# Side-chain edits to a nanobody against UPF0102 protein Hhal_2103

The surface this nanobody covers on Hhal_2103, a UPF0102 protein from Gammaproteobacteria, combines one face of a helix, neighbouring strands, and loops bearing a tryptophan and several charged residues.

Target: MMAPQTTRNDPRQRGQEAEERARAYLEGQGLQTLARNFRTRRGEIDLIMADGGVTVFVEVRRRSHPGYGGATASVDRRKRQRLSRAASAWLARHPGWARFDVVATDGHEVHWVRDAFREES

Starting nanobody: EVQLVESGGGVVQPGGSLRLSCAASGFTFESSIMYWYRQAAGIERELIASILIFGFGSYADSVKGRFTISRDNSENTMYLQMNSLRAEDTGLYYCVKLKRSSTGSSNGEEYKHWGQGTLVTVSS

A model of the two together, with the target as the first chain:
Amino acid sequence: MMAPQTTRNDPRQRGQEAEERARAYLEGQGLQTLARNFRTRRGEIDLIMADGGVTVFVEVRRRSHPGYGGATASVDRRKRQRLSRAASAWLARHPGWARFDVVATDGHEVHWVRDAFREES
Amino acid sequence: EVQLVESGGGVVQPGGSLRLSCAASGFTFESSIMYWYRQAAGIERELIASILIFGFGSYADSVKGRFTISRDNSENTMYLQMNSLRAEDTGLYYCVKLKRSSTGSSNGEEYKHWGQGTLVTVSS
Repeated sequence: MMAPQTTRNDPRQRGQEAEERARAYLEGQGLQTLARNFRTRRGEIDLIMADGGVTVFVEVRRRSHPGYGGATASVDRRKRQRLSRAASAWLARHPGWARFDVVATDGHEVHWVRDAFREES
Repeated sequence: EVQLVESGGGVVQPGGSLRLSCAASGFTFESSIMYWYRQAAGIERELIASILIFGFGSYADSVKGRFTISRDNSENTMYLQMNSLRAEDTGLYYCVKLKRSSTGSSNGEEYKHWGQGTLVTVSS
């Protein structure tokens, strides 16, 4: 008798799992969670964290297989614009220093890119 | 080395306007979040505006609706358009950016680059 195969890939559940893994990882690194799934009409931010006096806006990326490729390469210009728009809404109510980070996870490993939207200098 | 040079300050009557400029060099300007701070005599420095990497601005309540922050990435310059100026806007205005955060927390003064400031005086 075959055991029931009840799992379907639920993107909402996979997204929630990746977000929680990223959040827990970042808290383990000393950051504090300020908000999750911050939404505006023009964009959303997966996690908003505090790193001391700096507000960190985090985009969480999900990967089904660990592979080569930078986490920042998967956050295109349009997504970065939407992130910046949502970040501006947050900063309007919570003025302060800020940066953008990306966290990529495949369910096992976490790849954290600090200040992810800086171009090479 | 990072350099931030403010200009455009001056003396103006209440209700008047000024446009401040911050010329930046020594870093990748278009990828940096930039800030305007001000300091009135005897008061702590106040964050009044910030501008994100795609030009989205945020403002303190004290200046919202009267001040507009902008950037010109081709000229490595940030601006602050100040309209409907009031006496309480008098102060030294600073252009600011965070230093690289690769070494951990960046909330200390040693982790900020400040310009020299430009003086704005609003008086009748």

All structures and binding effects here are computed, not measured. Numbering is sequential along each chain rather than by an antibody scheme. Each variant is made from, and compared with, the incumbent, meaning the best design so far.

## K112Y

Problem: How does K112Y affect the predicted favourability of binding?

Solution: It goes down. The binder's K112, in CDR3, lies against target W97. Tyrosine can pair well with tryptophan, but this variant has no reliable modelled placement, perhaps because the ring lacks room.

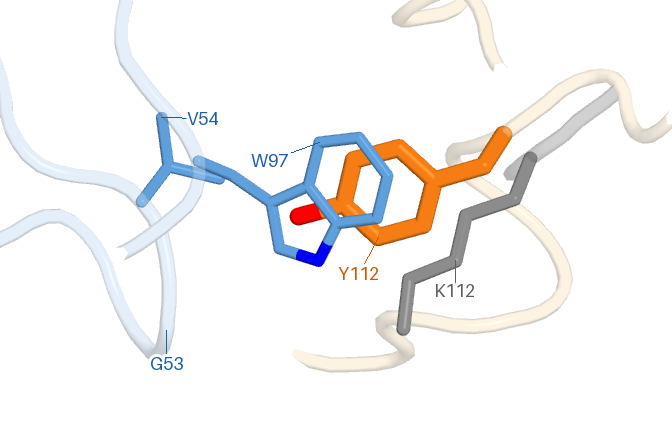
K112Y near target G53, V54 and W97, with the old side chain gray, the new one orange and target residues blue. Each close-up shows one of several predicted models, with close polar atoms joined by dashes; the description keeps to bonds found in a majority of the models.

## Y35T+K97I+S105H

Problem: Say we build in Y35T+K97I+S105H. Gain, loss or no real change?

Solution: A predicted loss. In CDR1, Y35 rests on target W97 and hydrogen-bonds to the backbone of target A98, while CDR3's K97 and S105 only graze the target. The variant's placement is uncertain. Threonine is probably too short to replace tyrosine, though the edits cannot be separated.

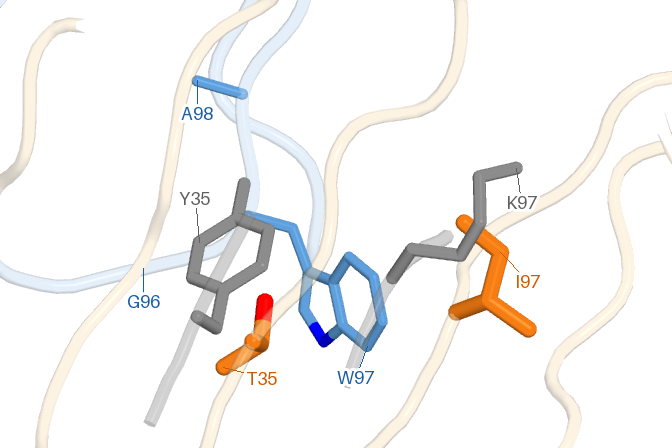
Y35T and K97I with target G96, W97 and A98.

## G104E

Problem: Gain, loss or no change from G104E?

Solution: A computed loss. CDR3's G104 only brushes target D51 and R114, and those faint contacts do not explain why glutamate leaves no convincing complex.

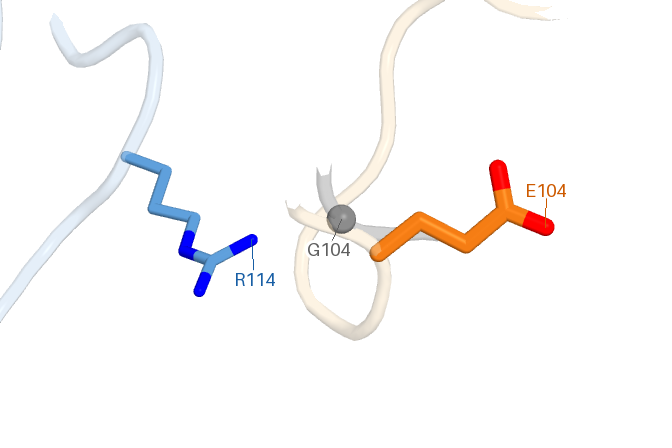
G104E with target R114.

## L98V

Problem: Is the L98V variant a stronger or weaker candidate?

Solution: Weaker, by prediction. L98 in CDR3 leans on target W97. Valine is also hydrophobic but may not reach as far, and its variant cannot be placed reliably.

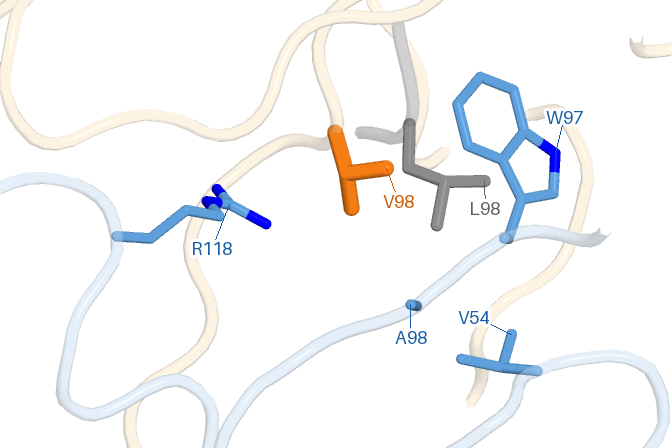
L98V with target V54, W97, A98 and R118.

## S31D+G57Q+S106T

Problem: Does S31D+G57Q+S106T strengthen binding?

Solution: Yes, predicted binding strengthens, and this becomes the incumbent. CDR1's residue 31 gives up contact with target R118 and a hydrogen bond to the backbone of target E119, whose negative charge now lies near the aspartate. CDR2's residue 57 still skims target S88, and CDR3's T106 makes no lasting contact.

None of that explains a gain. A new hydrogen bond from binder S58 to the backbone of target L91 may help, but no single edit earns the credit.

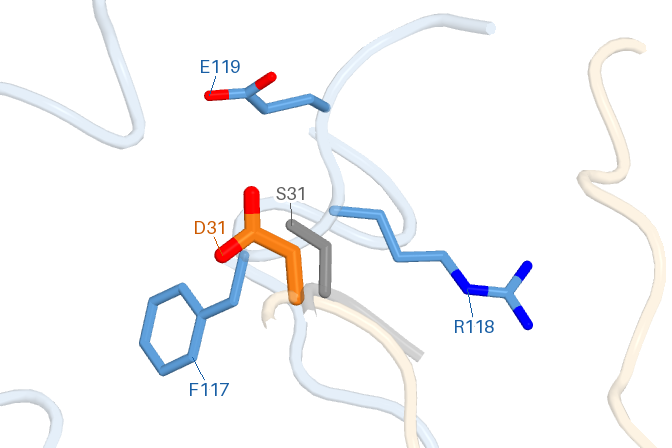
S31D with target F117, R118 and E119.

## F54I

Problem: Does F54I reduce the binder's hold?

Solution: Yes, the predicted hold is greatly reduced. CDR2's F54 lies across R77, R80 and Q81 on the target helix, and with isoleucine no dependable complex emerges. These long polar side chains have hydrocarbon stems, which plausibly suit a flat ring better than a branched chain.

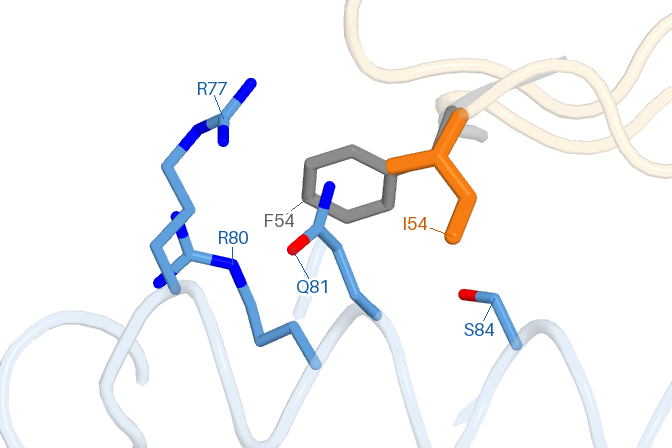
F54I laid onto the incumbent's pose, with target R77, R80, Q81 and S84.

## K112G

Problem: How does K112G affect the computed favourability of binding?

Solution: It rises sharply, giving a new incumbent. Glycine keeps little of lysine's contact with target W97, and binder Y37 loses its hydrogen bond to that residue. However, binder Y111 now settles against target V54 and W97 and hydrogen-bonds to the backbone of target G53. Glycine probably supplies the space or flexibility its neighbour needs.

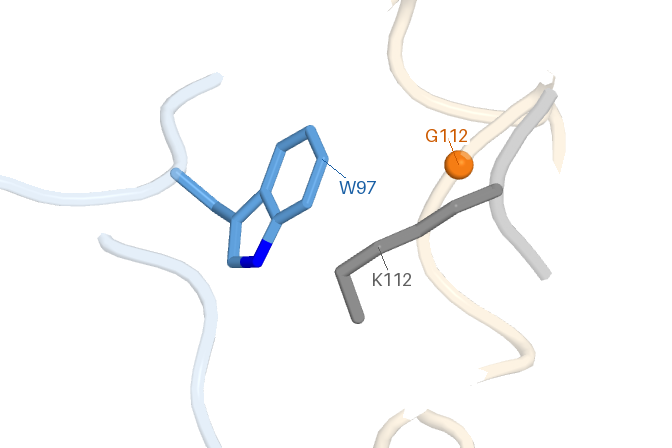
K112G with target W97.

## L52V

Problem: Say we introduce L52V. Gain, loss or no real change?

Solution: A large predicted loss. CDR2's L52 nestles among S84, A87, S88 and L91 of the target helix. The shorter valine may underfill this patch, and its variant has no trustworthy placement.

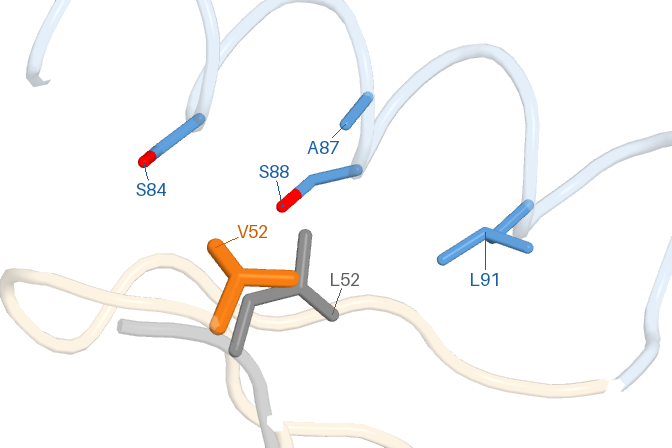
L52V with target S84, A87, S88 and L91.

## Y35H+F54A+S102D

Problem: Gain, loss or no change from Y35H+F54A+S102D?

Solution: A large computed loss, with no clear binding arrangement. Binder Y35, beside target W97, and binder F54, on the helix, both shrink, whereas CDR3's S102 has no stable contact to lose. The aromatic positions are the likelier causes, though neither is isolated here.

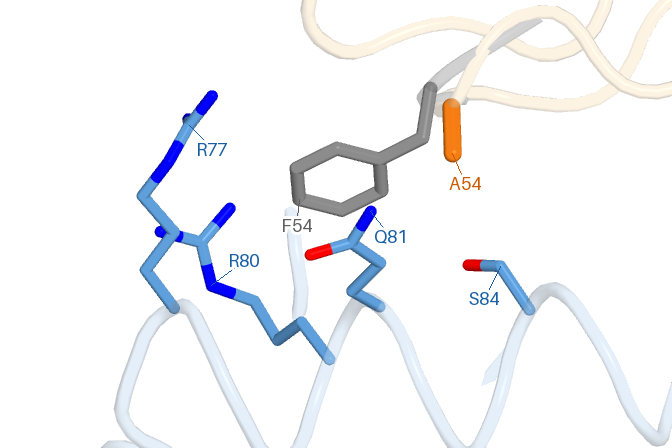
F54A laid onto the incumbent's pose, with target R77, R80, Q81 and S84.

## L98R+S101W+G112H

Problem: Does L98R+S101W+G112H make a stronger or weaker candidate?

Solution: Far weaker, by prediction, and its placement is unresolved. In CDR3, a charge replaces the leucine touching target V54 and W97, a bulky ring replaces a serine grazing target R114, and position 112 regains a side chain. Any of these could disturb the fit.

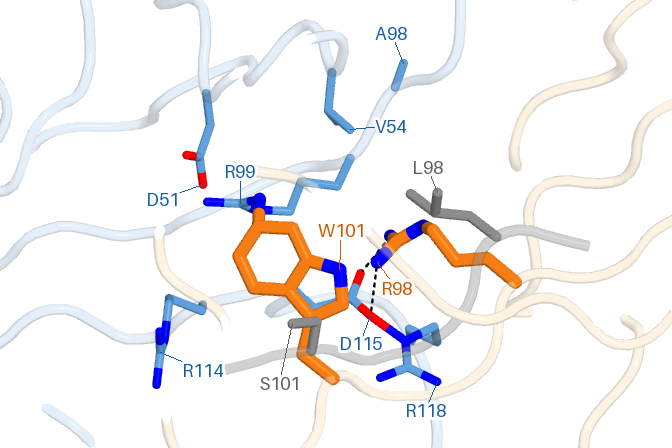
L98R and S101W with target residues including V54, R114 and R118.

## S58T

Problem: Does S58T strengthen binding?

Solution: Yes, modelled binding strengthens, and S58T joins the incumbent. This CDR2 residue loses its hydrogen bond to the backbone of target L91 but now sits against both L91 and target S88. Elsewhere, binder R100 loses contact with target R118. Threonine's extra methyl group may improve packing enough to outweigh both losses.

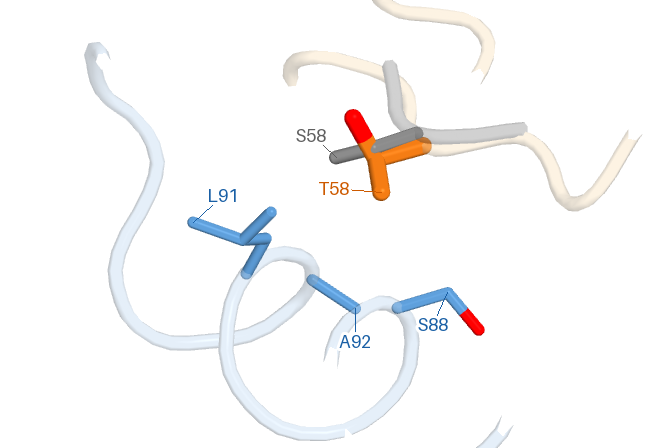
S58T with target S88, L91 and A92.

## F54G

Problem: Does F54G loosen the binder's hold?

Solution: Yes, the expected hold is much looser. Glycine leaves no side chain to cover target R77, R80 and Q81, and the complex becomes uncertain. As with isoleucine, the missing ring is the likely reason.

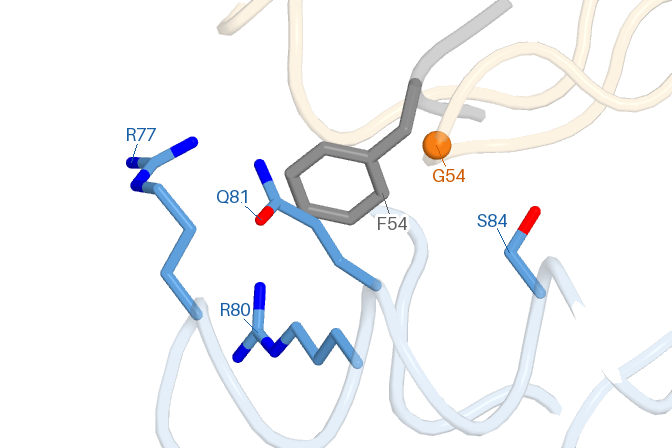
F54G with target R77, R80, Q81 and S84.

## L52F+T103S+Y111R

Problem: How does L52F+T103S+Y111R affect the predicted favourability of binding?

Solution: It falls steeply, leaving no credible placement. Phenylalanine may crowd the helix patch that leucine fits, and arginine may not reproduce tyrosine's contacts with target G53, V54 and W97. CDR3's T103 only skims target R114, but the blame cannot be apportioned.

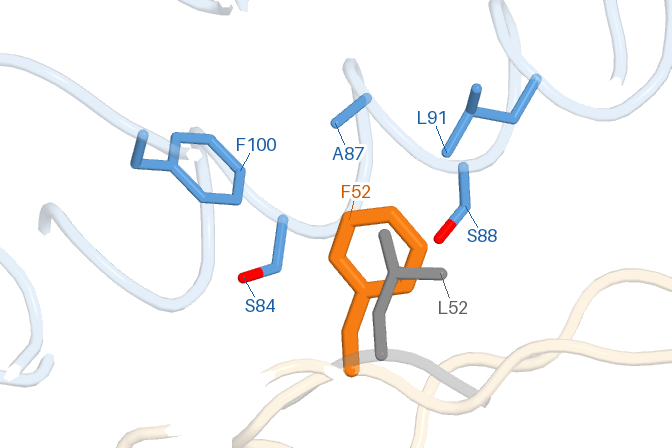
L52F with target S84, A87, S88, L91 and F100.

## Y35K

Problem: Say we make Y35K. Gain, loss or no real change?

Solution: A large predicted loss, without a well-defined complex. Flexible, charged lysine probably cannot replace a ring that both meets target W97 and holds a hydrogen bond to the backbone of target A98. Unlike the earlier combinations, this variant isolates binder position 35.

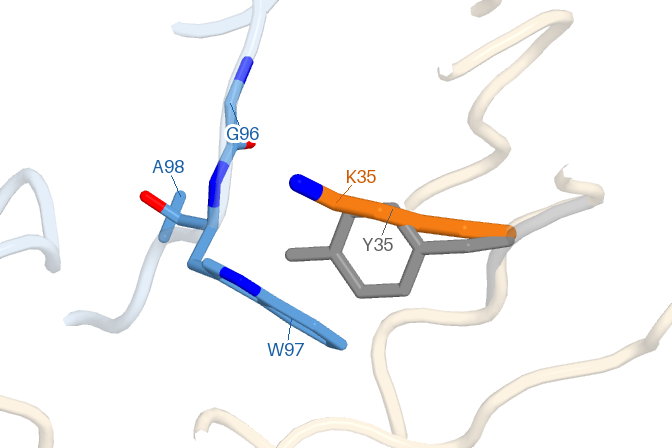
Y35K laid onto the incumbent's pose, with target G96, W97 and A98.

## S32Y

Problem: Gain, loss or no change from S32Y?

Solution: A large computed loss. CDR1's S32 hardly reaches target R118, whereas tyrosine presses against it, and binder S101 gains a hydrogen bond to target D115. The contacts do not explain the result: adding interactions need not improve a design.

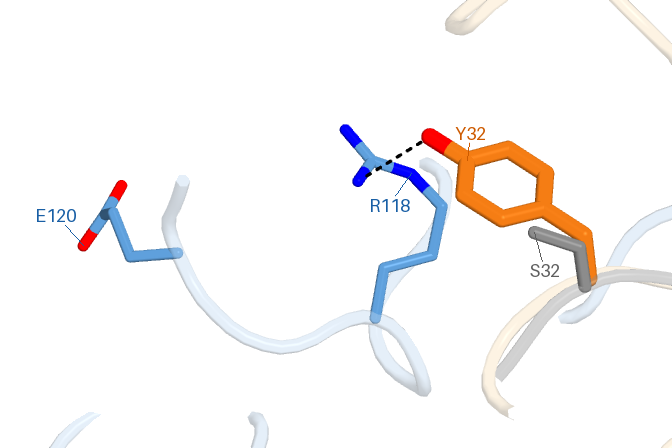
S32Y with target R118 and E120.

## F56G

Problem: Is the F56G variant a stronger or weaker candidate?

Solution: Much weaker, by prediction. CDR2's F56 covers target Q81, S84, R85 and S88, while glycine merely brushes S88. The binder's framework W114 also loses contact with target W97. Uncovering the helix is probably the main cost.

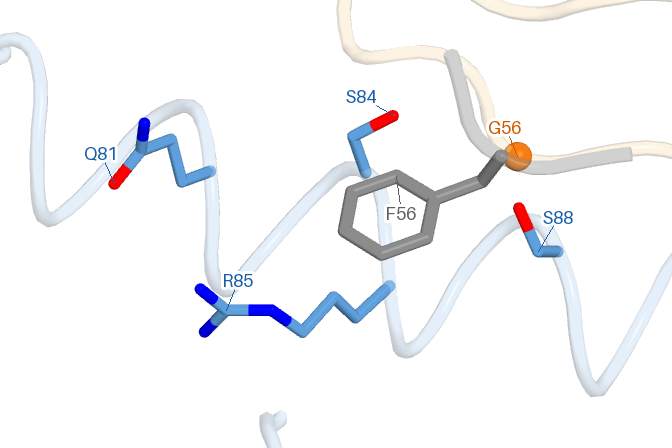
F56G with target Q81, S84, R85 and S88.

## T103R

Problem: Does T103R strengthen binding?

Solution: No, predicted binding stays about the same, and the incumbent stands. Binder T103 scarcely meets target R114, and arginine finds no consistent partner, suggesting that it points into solvent.

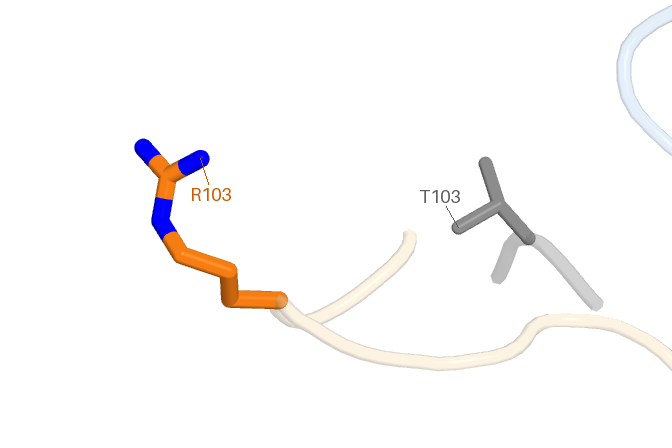
T103R, with the incumbent laid onto the variant's pose and no target residue near enough to draw.

## What the target wants from a binder

The best design carries S31D+G57Q+S58T+S106T+K112G. Its interface is confidently modelled, and it is predicted to bind far better than the start.

Final nanobody: EVQLVESGGGVVQPGGSLRLSCAASGFTFEDSIMYWYRQAAGIERELIASILIFGFQTYADSVKGRFTISRDNSENTMYLQMNSLRAEDTGLYYCVKLKRSSTGSTNGEEYGHWGQGTLVTVSS

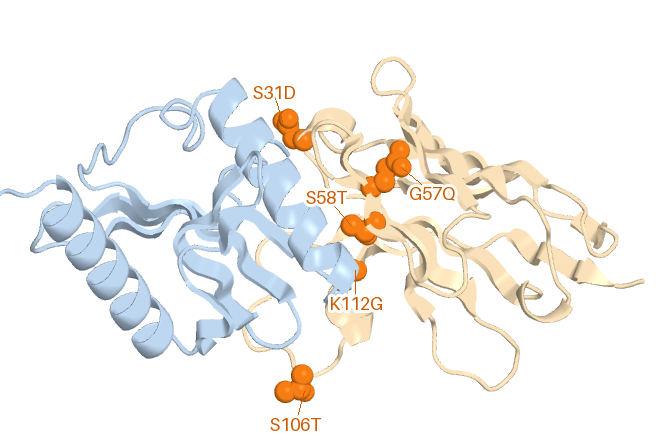
The final complex, with the target pale blue, the binder pale orange and side chains that differ from the start as orange spheres.

Along the target helix, the predictions favor a largely hydrophobic CDR2: aromatic rings at 54 and 56, leucine at 52, and threonine over serine at 58. Around target W97 and V54, they favor binder Y35, L98 and Y111, with the tyrosines also hydrogen-bonding to the target backbone. Glycine at binder position 112 appears to let Y111 engage.

In the binder, the predictions argue against shrinking L52, F54, F56 or L98, replacing Y35, placing tyrosine at 32 or 112, or putting glutamate at 104. Position 103, at the fringe of the interface, tolerates arginine without a predicted benefit.